User: The target is the ribosomal silencing factor RsfS from Cyanobacteriota.

Target sequence: MAEAVSPQKPSPDPSRPRLNLDDSHQLALLAAEACDDRKAGDIVLLRVEEISSIADWFVIATGFSDVQVRAIARSVEDKIEDESGGRLPLRKEGQKEGRWILLDYGEVIVHALTPDERSYYDLESFWGHGEKEVYLGSEQDSPA

Starting minibinder sequence: SREAFRRVKELLAAGRLEEAIDIAVRAFLEDPDAPLPLSFALKVVPERGAREGIRAVERLIERVRASGVPLSEEQEEKLRSLEELLERMKRRAQ

Backbone model:
Amino acid sequence: MAEAVSPQKPSPDPSRPRLNLDDSHQLALLAAEACDDRKAGDIVLLRVEEISSIADWFVIATGFSDVQVRAIARSVEDKIEDESGGRLPLRKEGQKEGRWILLDYGEVIVHALTPDERSYYDLESFWGHGEKEVYLGSEQDSPA
Amino acid sequence: SREAFRRVKELLAAGRLEEAIDIAVRAFLEDPDAPLPLSFALKVVPERGAREGIRAVERLIERVRASGVPLSEEQEEKLRSLEELLERMKRRAQ
């Protein structure tokens, strides 16, 4: 069963919660927001902690061209660096071809893929064992 | 190749871990551009659980290194990346 989440807008208002990026879920949500900033499709957060000793969360997003996949990945890198005071991914893979770019932040791994690569690798097979959150961007408030 | 990854996925689902590793090793040695080592790790752990996944990744790395096949710089970097991931998996499993 998928749970829908919406971005929490950061604010200097002290009544609003600040992001705690030591919290892997909040880091994953920030990454998802960055994907949405570049209009990524089908943004999901998979809780993999119970199933996997690799990370706590995967963030998976679709870019519809290699250009958009690279733009999504860059947006994630920039936003996390800006919001965390300089945090960089521990590893990056796939930049050269731009069909599947992986950003490894330790407890969160971000995957930006083209539709063909997303279908081919089927990382969402974790769905049967872990929690899945569907990220609904700010556009959910717009009339469609 | 894409066929190799599909075969690995099928073998993992069928519980045929050693055969899956054999195919993954062969594919990695033949096609350095495929992201197979990381994608193997990302698939074997959820299919087999953390402890079995760690052992599978260890065996893959061991077989690649024992193959005697000279690795390109890209293959060496991918293998080092997988070794670092393996260490994380071990720490988190404790």

Advisor: Every structure and binding effect described here is computed rather than measured.

User: Is the binder's R92L variant better, worse or a tie?

Advisor: Far worse, by prediction. In the starting design, which is the template for now, R92 on helix 5 lies against the target's S53, I54 and A55 and forms a salt bridge with its D56. The variant has no reliably modelled pose. Leucine is shorter and cannot pair with aspartate, which may explain the loss.

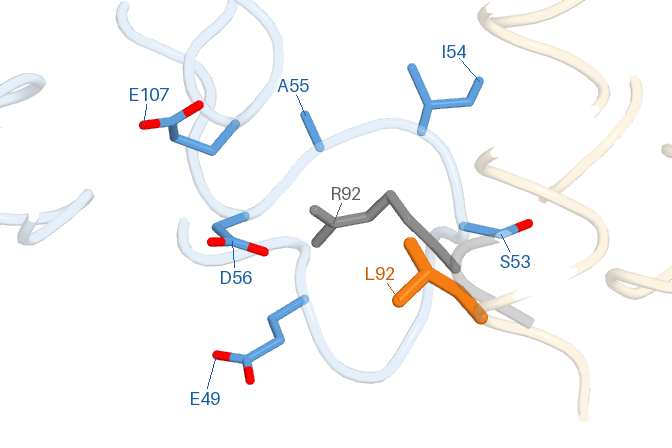
R92L, with the old side chain gray, the new one orange, and target residues including S53, I54 and D56 blue. The close-ups each come from a single predicted structure, whose polar contacts are dashed; the discussion ignores those that don't recur across predictions.

User: Does R88V make this a weaker binder?

Advisor: Yes, it is predicted to be weaker. R88, also on helix 5, hydrogen-bonds to the target backbone at I54 and G106 and pairs with target D104. With valine, the binder's placement is uncertain. This site probably favors a side chain with some reach and a polar tip.

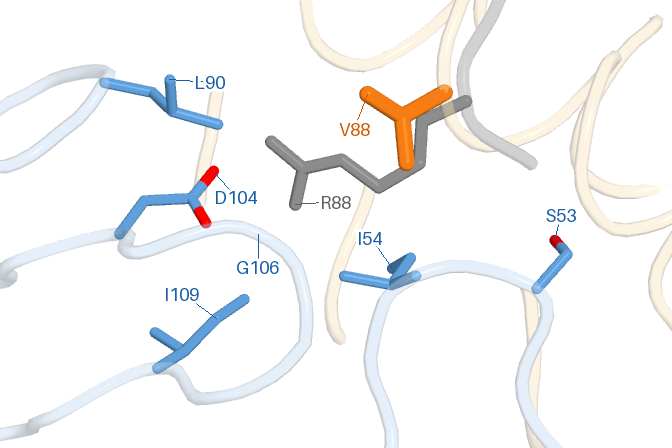
R88V beside target I54, D104 and G106.

User: Any binding penalty from M89Q?

Advisor: Yes, a computed penalty. M89 on helix 5 rests against target S53 and I54, and no dependable pose emerges with glutamine. The two side chains are similar in length, so the likely problem is a polar amide facing isoleucine.

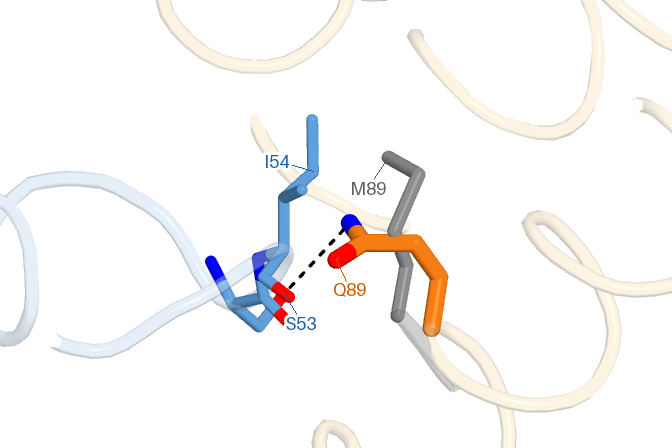
M89Q beside target S53 and I54.

User: Is it true that F5W with R92K leaves binding unaffected?

Advisor: No, predicted binding drops. F5 on helix 1 sits against target Y120 and Y121, while R92 pairs with target D56. The new contacts are uncertain. Tryptophan may be too bulky or lysine too short, but their effects cannot be separated here.

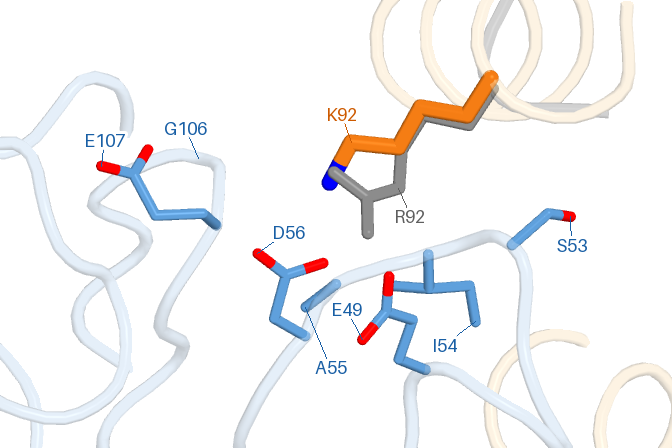
R92K near target S53, I54 and D56, with the variant laid onto the template's pose.

User: R2E with L85N would impair recognition of the target. True?

Advisor: True, modelled recognition is severely impaired. R2 on helix 1 forms a salt bridge with target E117 and contacts Y120, and L85 on helix 5 touches target I54. The variant cannot be placed reliably. Charge repulsion near E117 and the loss of a hydrophobic partner for I54 are both plausible causes.

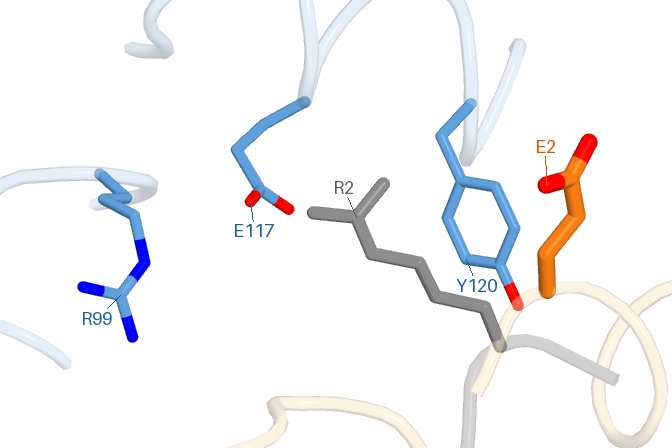
R2E near target R99, E117 and Y120.

User: After R2Y and L42E, does the binder bind more or less avidly?

Advisor: More avidly, the prediction suggests, and this becomes the template. Y2 gives up the salt bridge but still lies against target Y120. On helix 3, L42 touches target F58, W100 and L123, whereas E42 touches I54 and F58 and hydrogen-bonds to H111. Elsewhere, the binder's loop residue D33 gains hydrogen bonds to target G94, while its P46 and S81 lose contacts. The new hydrogen bonds may help, but neither mutation can be credited alone.

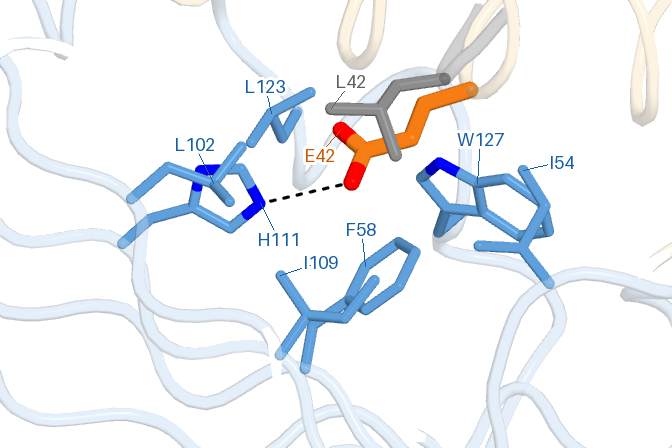
L42E among target residues including I54, F58 and H111.

User: Better, worse or a tie for F5W, E42A and E74K together?

Advisor: Far worse, as modelled, with no trustworthy pose. Alanine cannot reproduce E42's bond to target H111. E74 on helix 5 pairs with target K96, so lysine would replace attraction with like charges. F5W also adds bulk beside the target's tyrosines, and any of these could contribute.

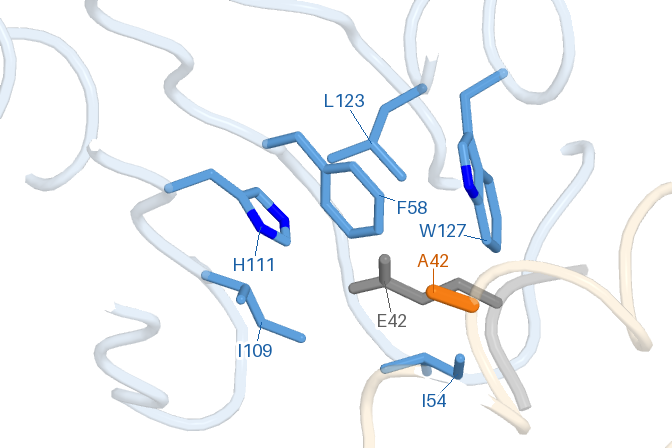
E42A near target I54, F58 and H111.

User: Do D33E, L82F and R88Y weaken the binder?

Advisor: Yes, it is expected to be much weaker. D33 hydrogen-bonds to the target backbone at G94, Q95 and K96, L82 on helix 5 only grazes target R91, and R88 holds target I54 and D104. The variant has no clear placement. A longer acid at 33 or a ring at 88 could spoil the hydrogen-bond geometry.

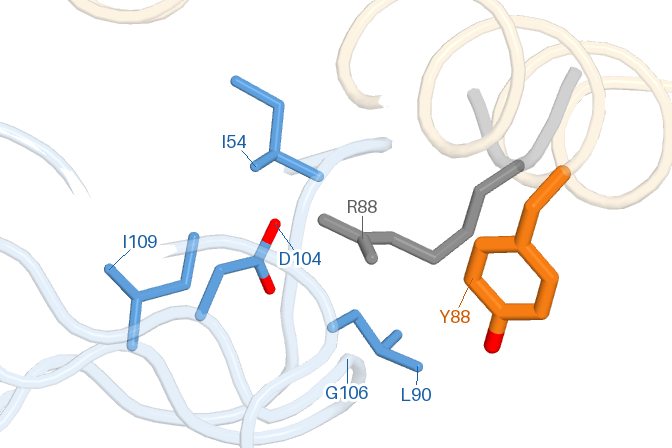
R88Y near target I54, D104 and G106, with the variant overlaid on the template's pose.

User: Is there a binding penalty from K43R?

Advisor: None; it brings a predicted bonus and joins the template. At this helix 3 position, both lysine and arginine hydrogen-bond to the backbone of target Y121 and lean on F126. Arginine's flat guanidinium group may suit the aromatic ring, but these unchanged contacts do not explain the gain.

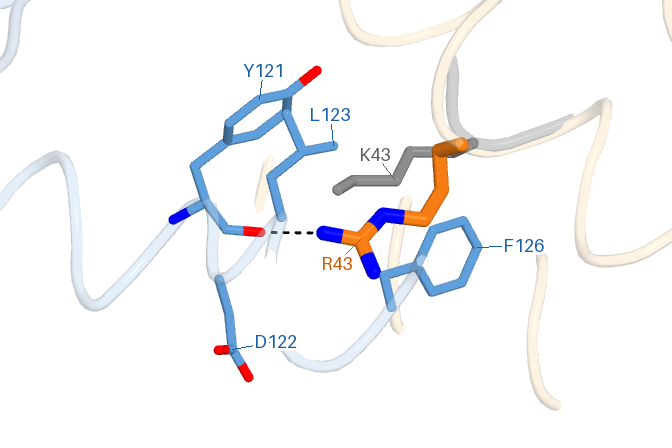
K43R beside target Y121, D122, L123 and F126.

User: Would A34H with E74H leave binding unaffected?

Advisor: No, computed binding falls. Loop position 34 hardly reaches target E93 with either side chain. H74 loses the salt bridge to target K96 and finds no steady replacement, and the binder's D33 stops nestling against target G94 and K96. A looser hold on that target loop is a reasonable inference.

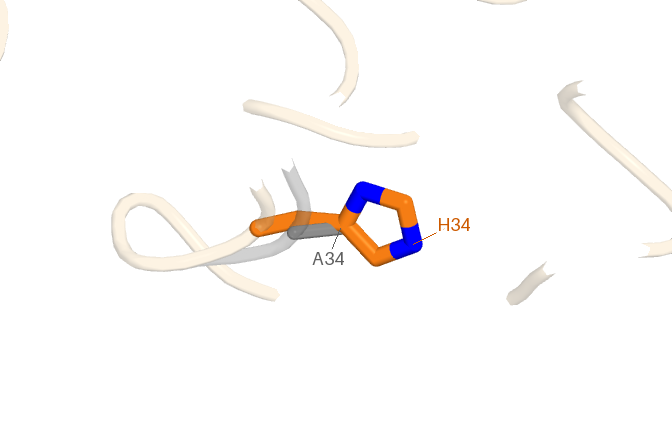
A34H, with no target residue close enough to be drawn.

User: F5N, P46F and R88K would impair recognition. True?

Advisor: True, and the predicted loss is large. In the template, F5 meets target Y121, P46 on helix 3 meets target F126 and W127, and R88 bonds to target I54 and D104. No convincing pose remains. Losing the ring at 5, crowding at 46 or changing the polar tip at 88 could each matter.

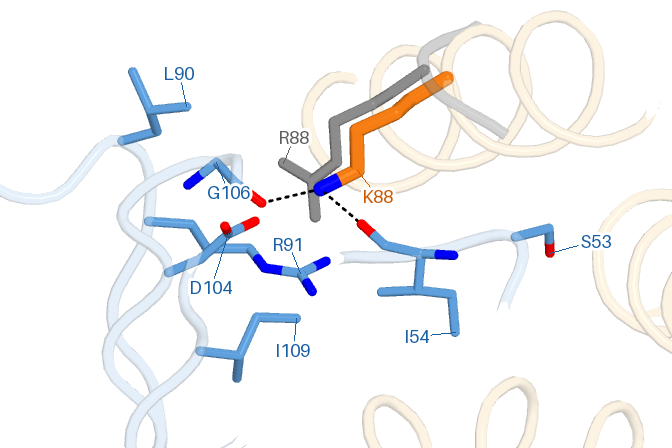
R88K near target I54, R91 and D104.

User: After F5W and A34E, is binding more or less avid?

Advisor: Far less avid, according to the prediction, and the new contacts are unresolved. Tryptophan enlarges the ring facing target Y121, while A34E puts an acid near target E93. Every variant carrying F5W fares worse, though it always has company.

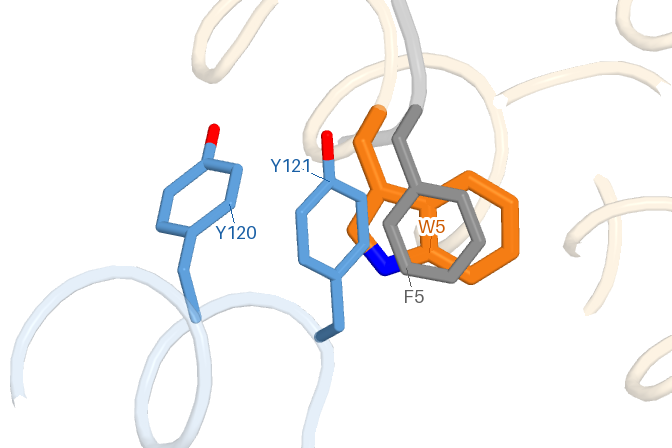
F5W beside target Y120 and Y121.

User: How would you tag F5N, D33T and E47W: better, worse or a tie?

Advisor: Far worse in the computed comparison, without a settled pose. Asparagine removes the ring against target Y121, and threonine may not reproduce D33's bonds to the target's G94 to K96 backbone. E47 on helix 3 only brushes target F126, so its contacts say little about tryptophan there.

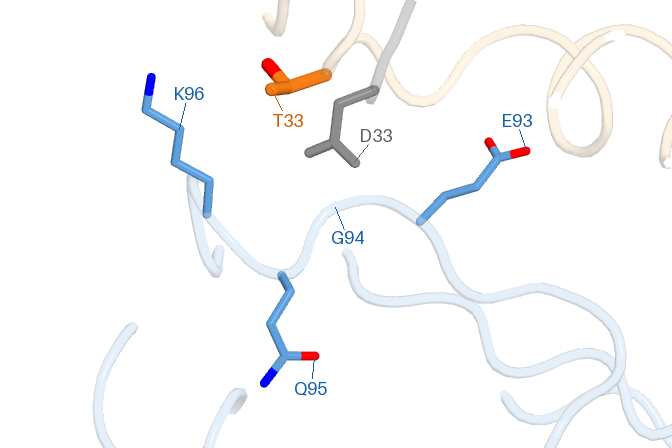
D33T beside target E93, G94, Q95 and K96.

User: Do the reversions Y2R and R43K give a weaker binder?

Advisor: Yes, weaker by prediction. R2 regains its salt bridge to target E117, but K43 touches target F126 without R43's bond to the Y121 backbone, and binder D33 loses its hold on target G94. Restoring a salt bridge need not improve the interface as a whole. The template keeps Y2 and R43.

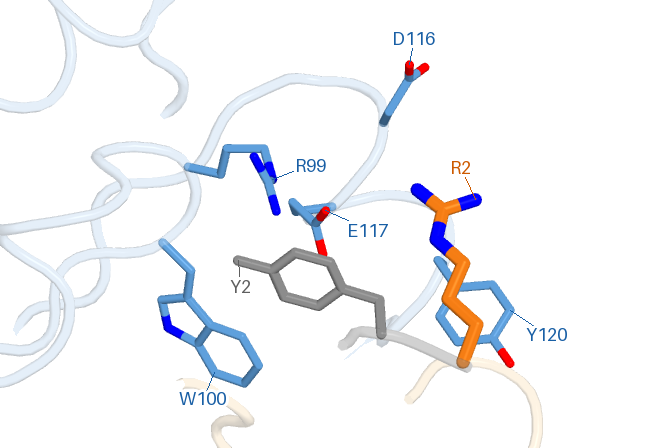
Y2R near target residues including E117 and Y120.

User: Any penalty from E42M, P46R and R88Q?

Advisor: None; the predicted bonus is large, and all three enter the template. M42 gives up hydrogen bonds to target H111 and Y121 and settles among I51, I54, F58 and W127, a hydrophobic patch that plausibly suits a flexible, nonpolar side chain. R46 keeps proline's contacts with target F126 and W127, reaches E50 and adds a hydrogen bond to the F126 backbone.

Q88 loses the salt bridge to target D104 but keeps the bond to the I54 backbone. It also hydrogen-bonds to target R91, where arginine brings like charges together. The gain belongs to the trio, and it comes even though binder R43 loses its bond to target Y121.

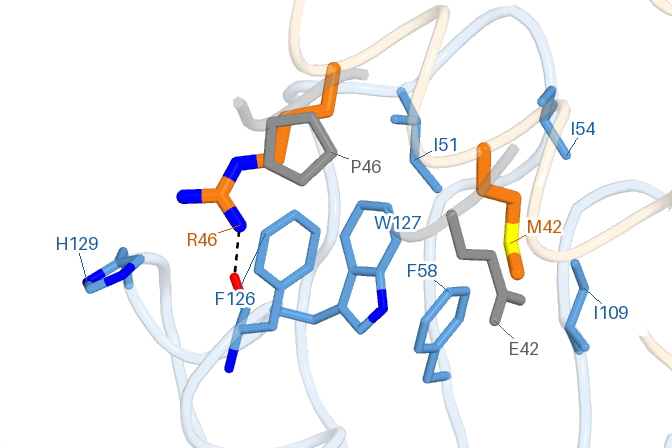
E42M and P46R among target residues including I51, I54, F58, F126 and W127.

User: Is binding unaffected by F5E, R43Y and R46Y?

Advisor: No, modelled binding drops sharply. E5 still touches target Y121, and Y43 touches Y121 and F126 while bonding to the Y121 backbone. Y46 stays against target F126 and W127 but loses the E50 contact and the backbone bond. The binder's Y2 and D33 also lose hydrogen bonds. Those losses, or a charge in place of F5's ring, may outweigh the added contacts.

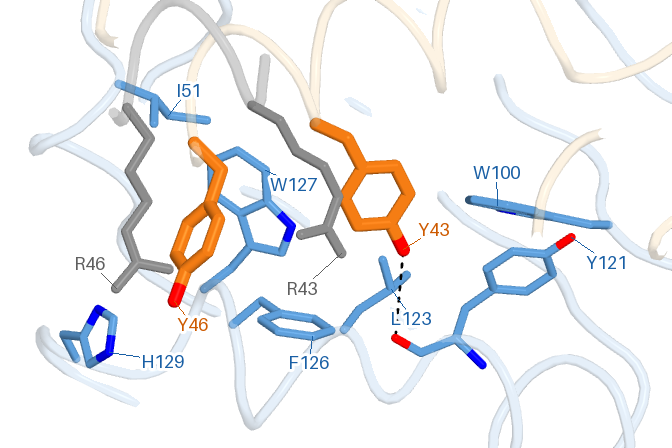
R46Y and R43Y near target Y121, F126 and W127.

User: F5H, L36P and R92Q would impair recognition. True?

Advisor: True, predicted recognition suffers greatly, and the pose is uncertain. The template's R92 bonds to the backbone of target S52 and forms a salt bridge with D56, which neutral glutamine cannot match. Histidine offers target Y121 a more polar ring. L36 scarcely meets target E93, but proline could disturb helix 3.

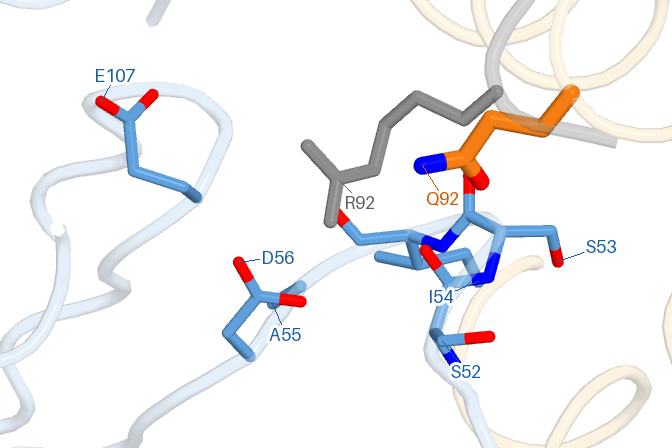
R92Q near target S52, D56 and E107, with the variant laid onto the template's pose.

User: After R46H, E84H and R92L, does it bind more or less avidly?

Advisor: Much less avidly, as computed, with no secure placement. Histidine probably lacks R46's reach to the target's F126 backbone, while E84 on helix 5 only skims target L90 and R91. R92L is a strong suspect, since it removes the partner of target D56 and is very damaging alone in the starting design.

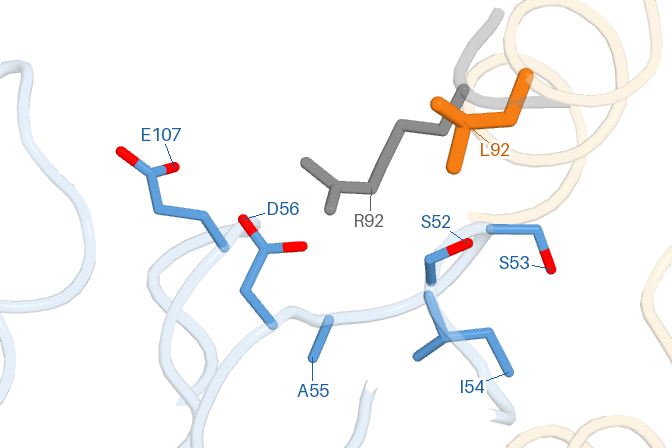
R92L near target S52, S53 and D56, with the variant overlaid on the template's pose.

User: Which design is best overall, and what does this target want?

Advisor: The best carries R2Y, L42M, K43R, P46R and R88Q. It is predicted to bind far better than the start, with a confidently modelled interface.

Final sequence: SYEAFRRVKELLAAGRLEEAIDIAVRAFLEDPDAPLPLSFAMRVVRERGAREGIRAVERLIERVRASGVPLSEEQEEKLRSLEELLEQMKRRAQ

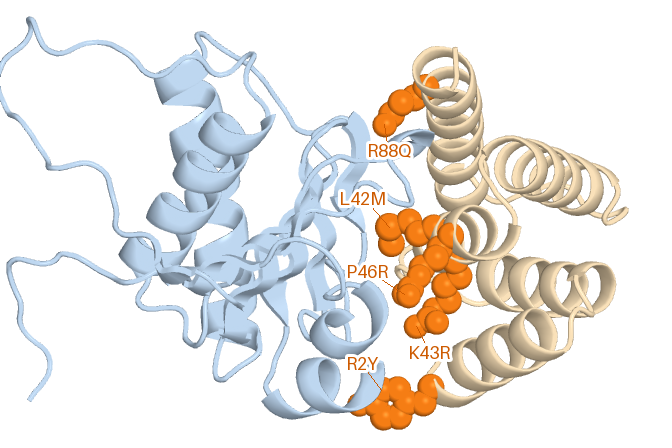
The final complex, with the target pale blue, the binder pale orange and side chains that differ from the start as orange spheres.

On helix 1, the predictions favor aromatic Y2 and F5 against the target's Y120 and Y121 patch. On helix 3, they favor methionine at 42 among target I51, I54, F58 and W127, with arginines at 43 and 46 along target F126. In the loop, they favor a short acid, D33, against the target's G94 to K96 backbone.

On helix 5, they favor acidic E74 for target K96, neutral polar Q88 between target R91 and the I54 backbone, hydrophobic L85 and M89, and R92 for target D56.

The clearest things to avoid are leucine at 92, valine at 88 and glutamine at 89, each predicted to hurt alone. Replacing F5, D33 or E74 also looks unfavorable, though that evidence comes only from combined mutations.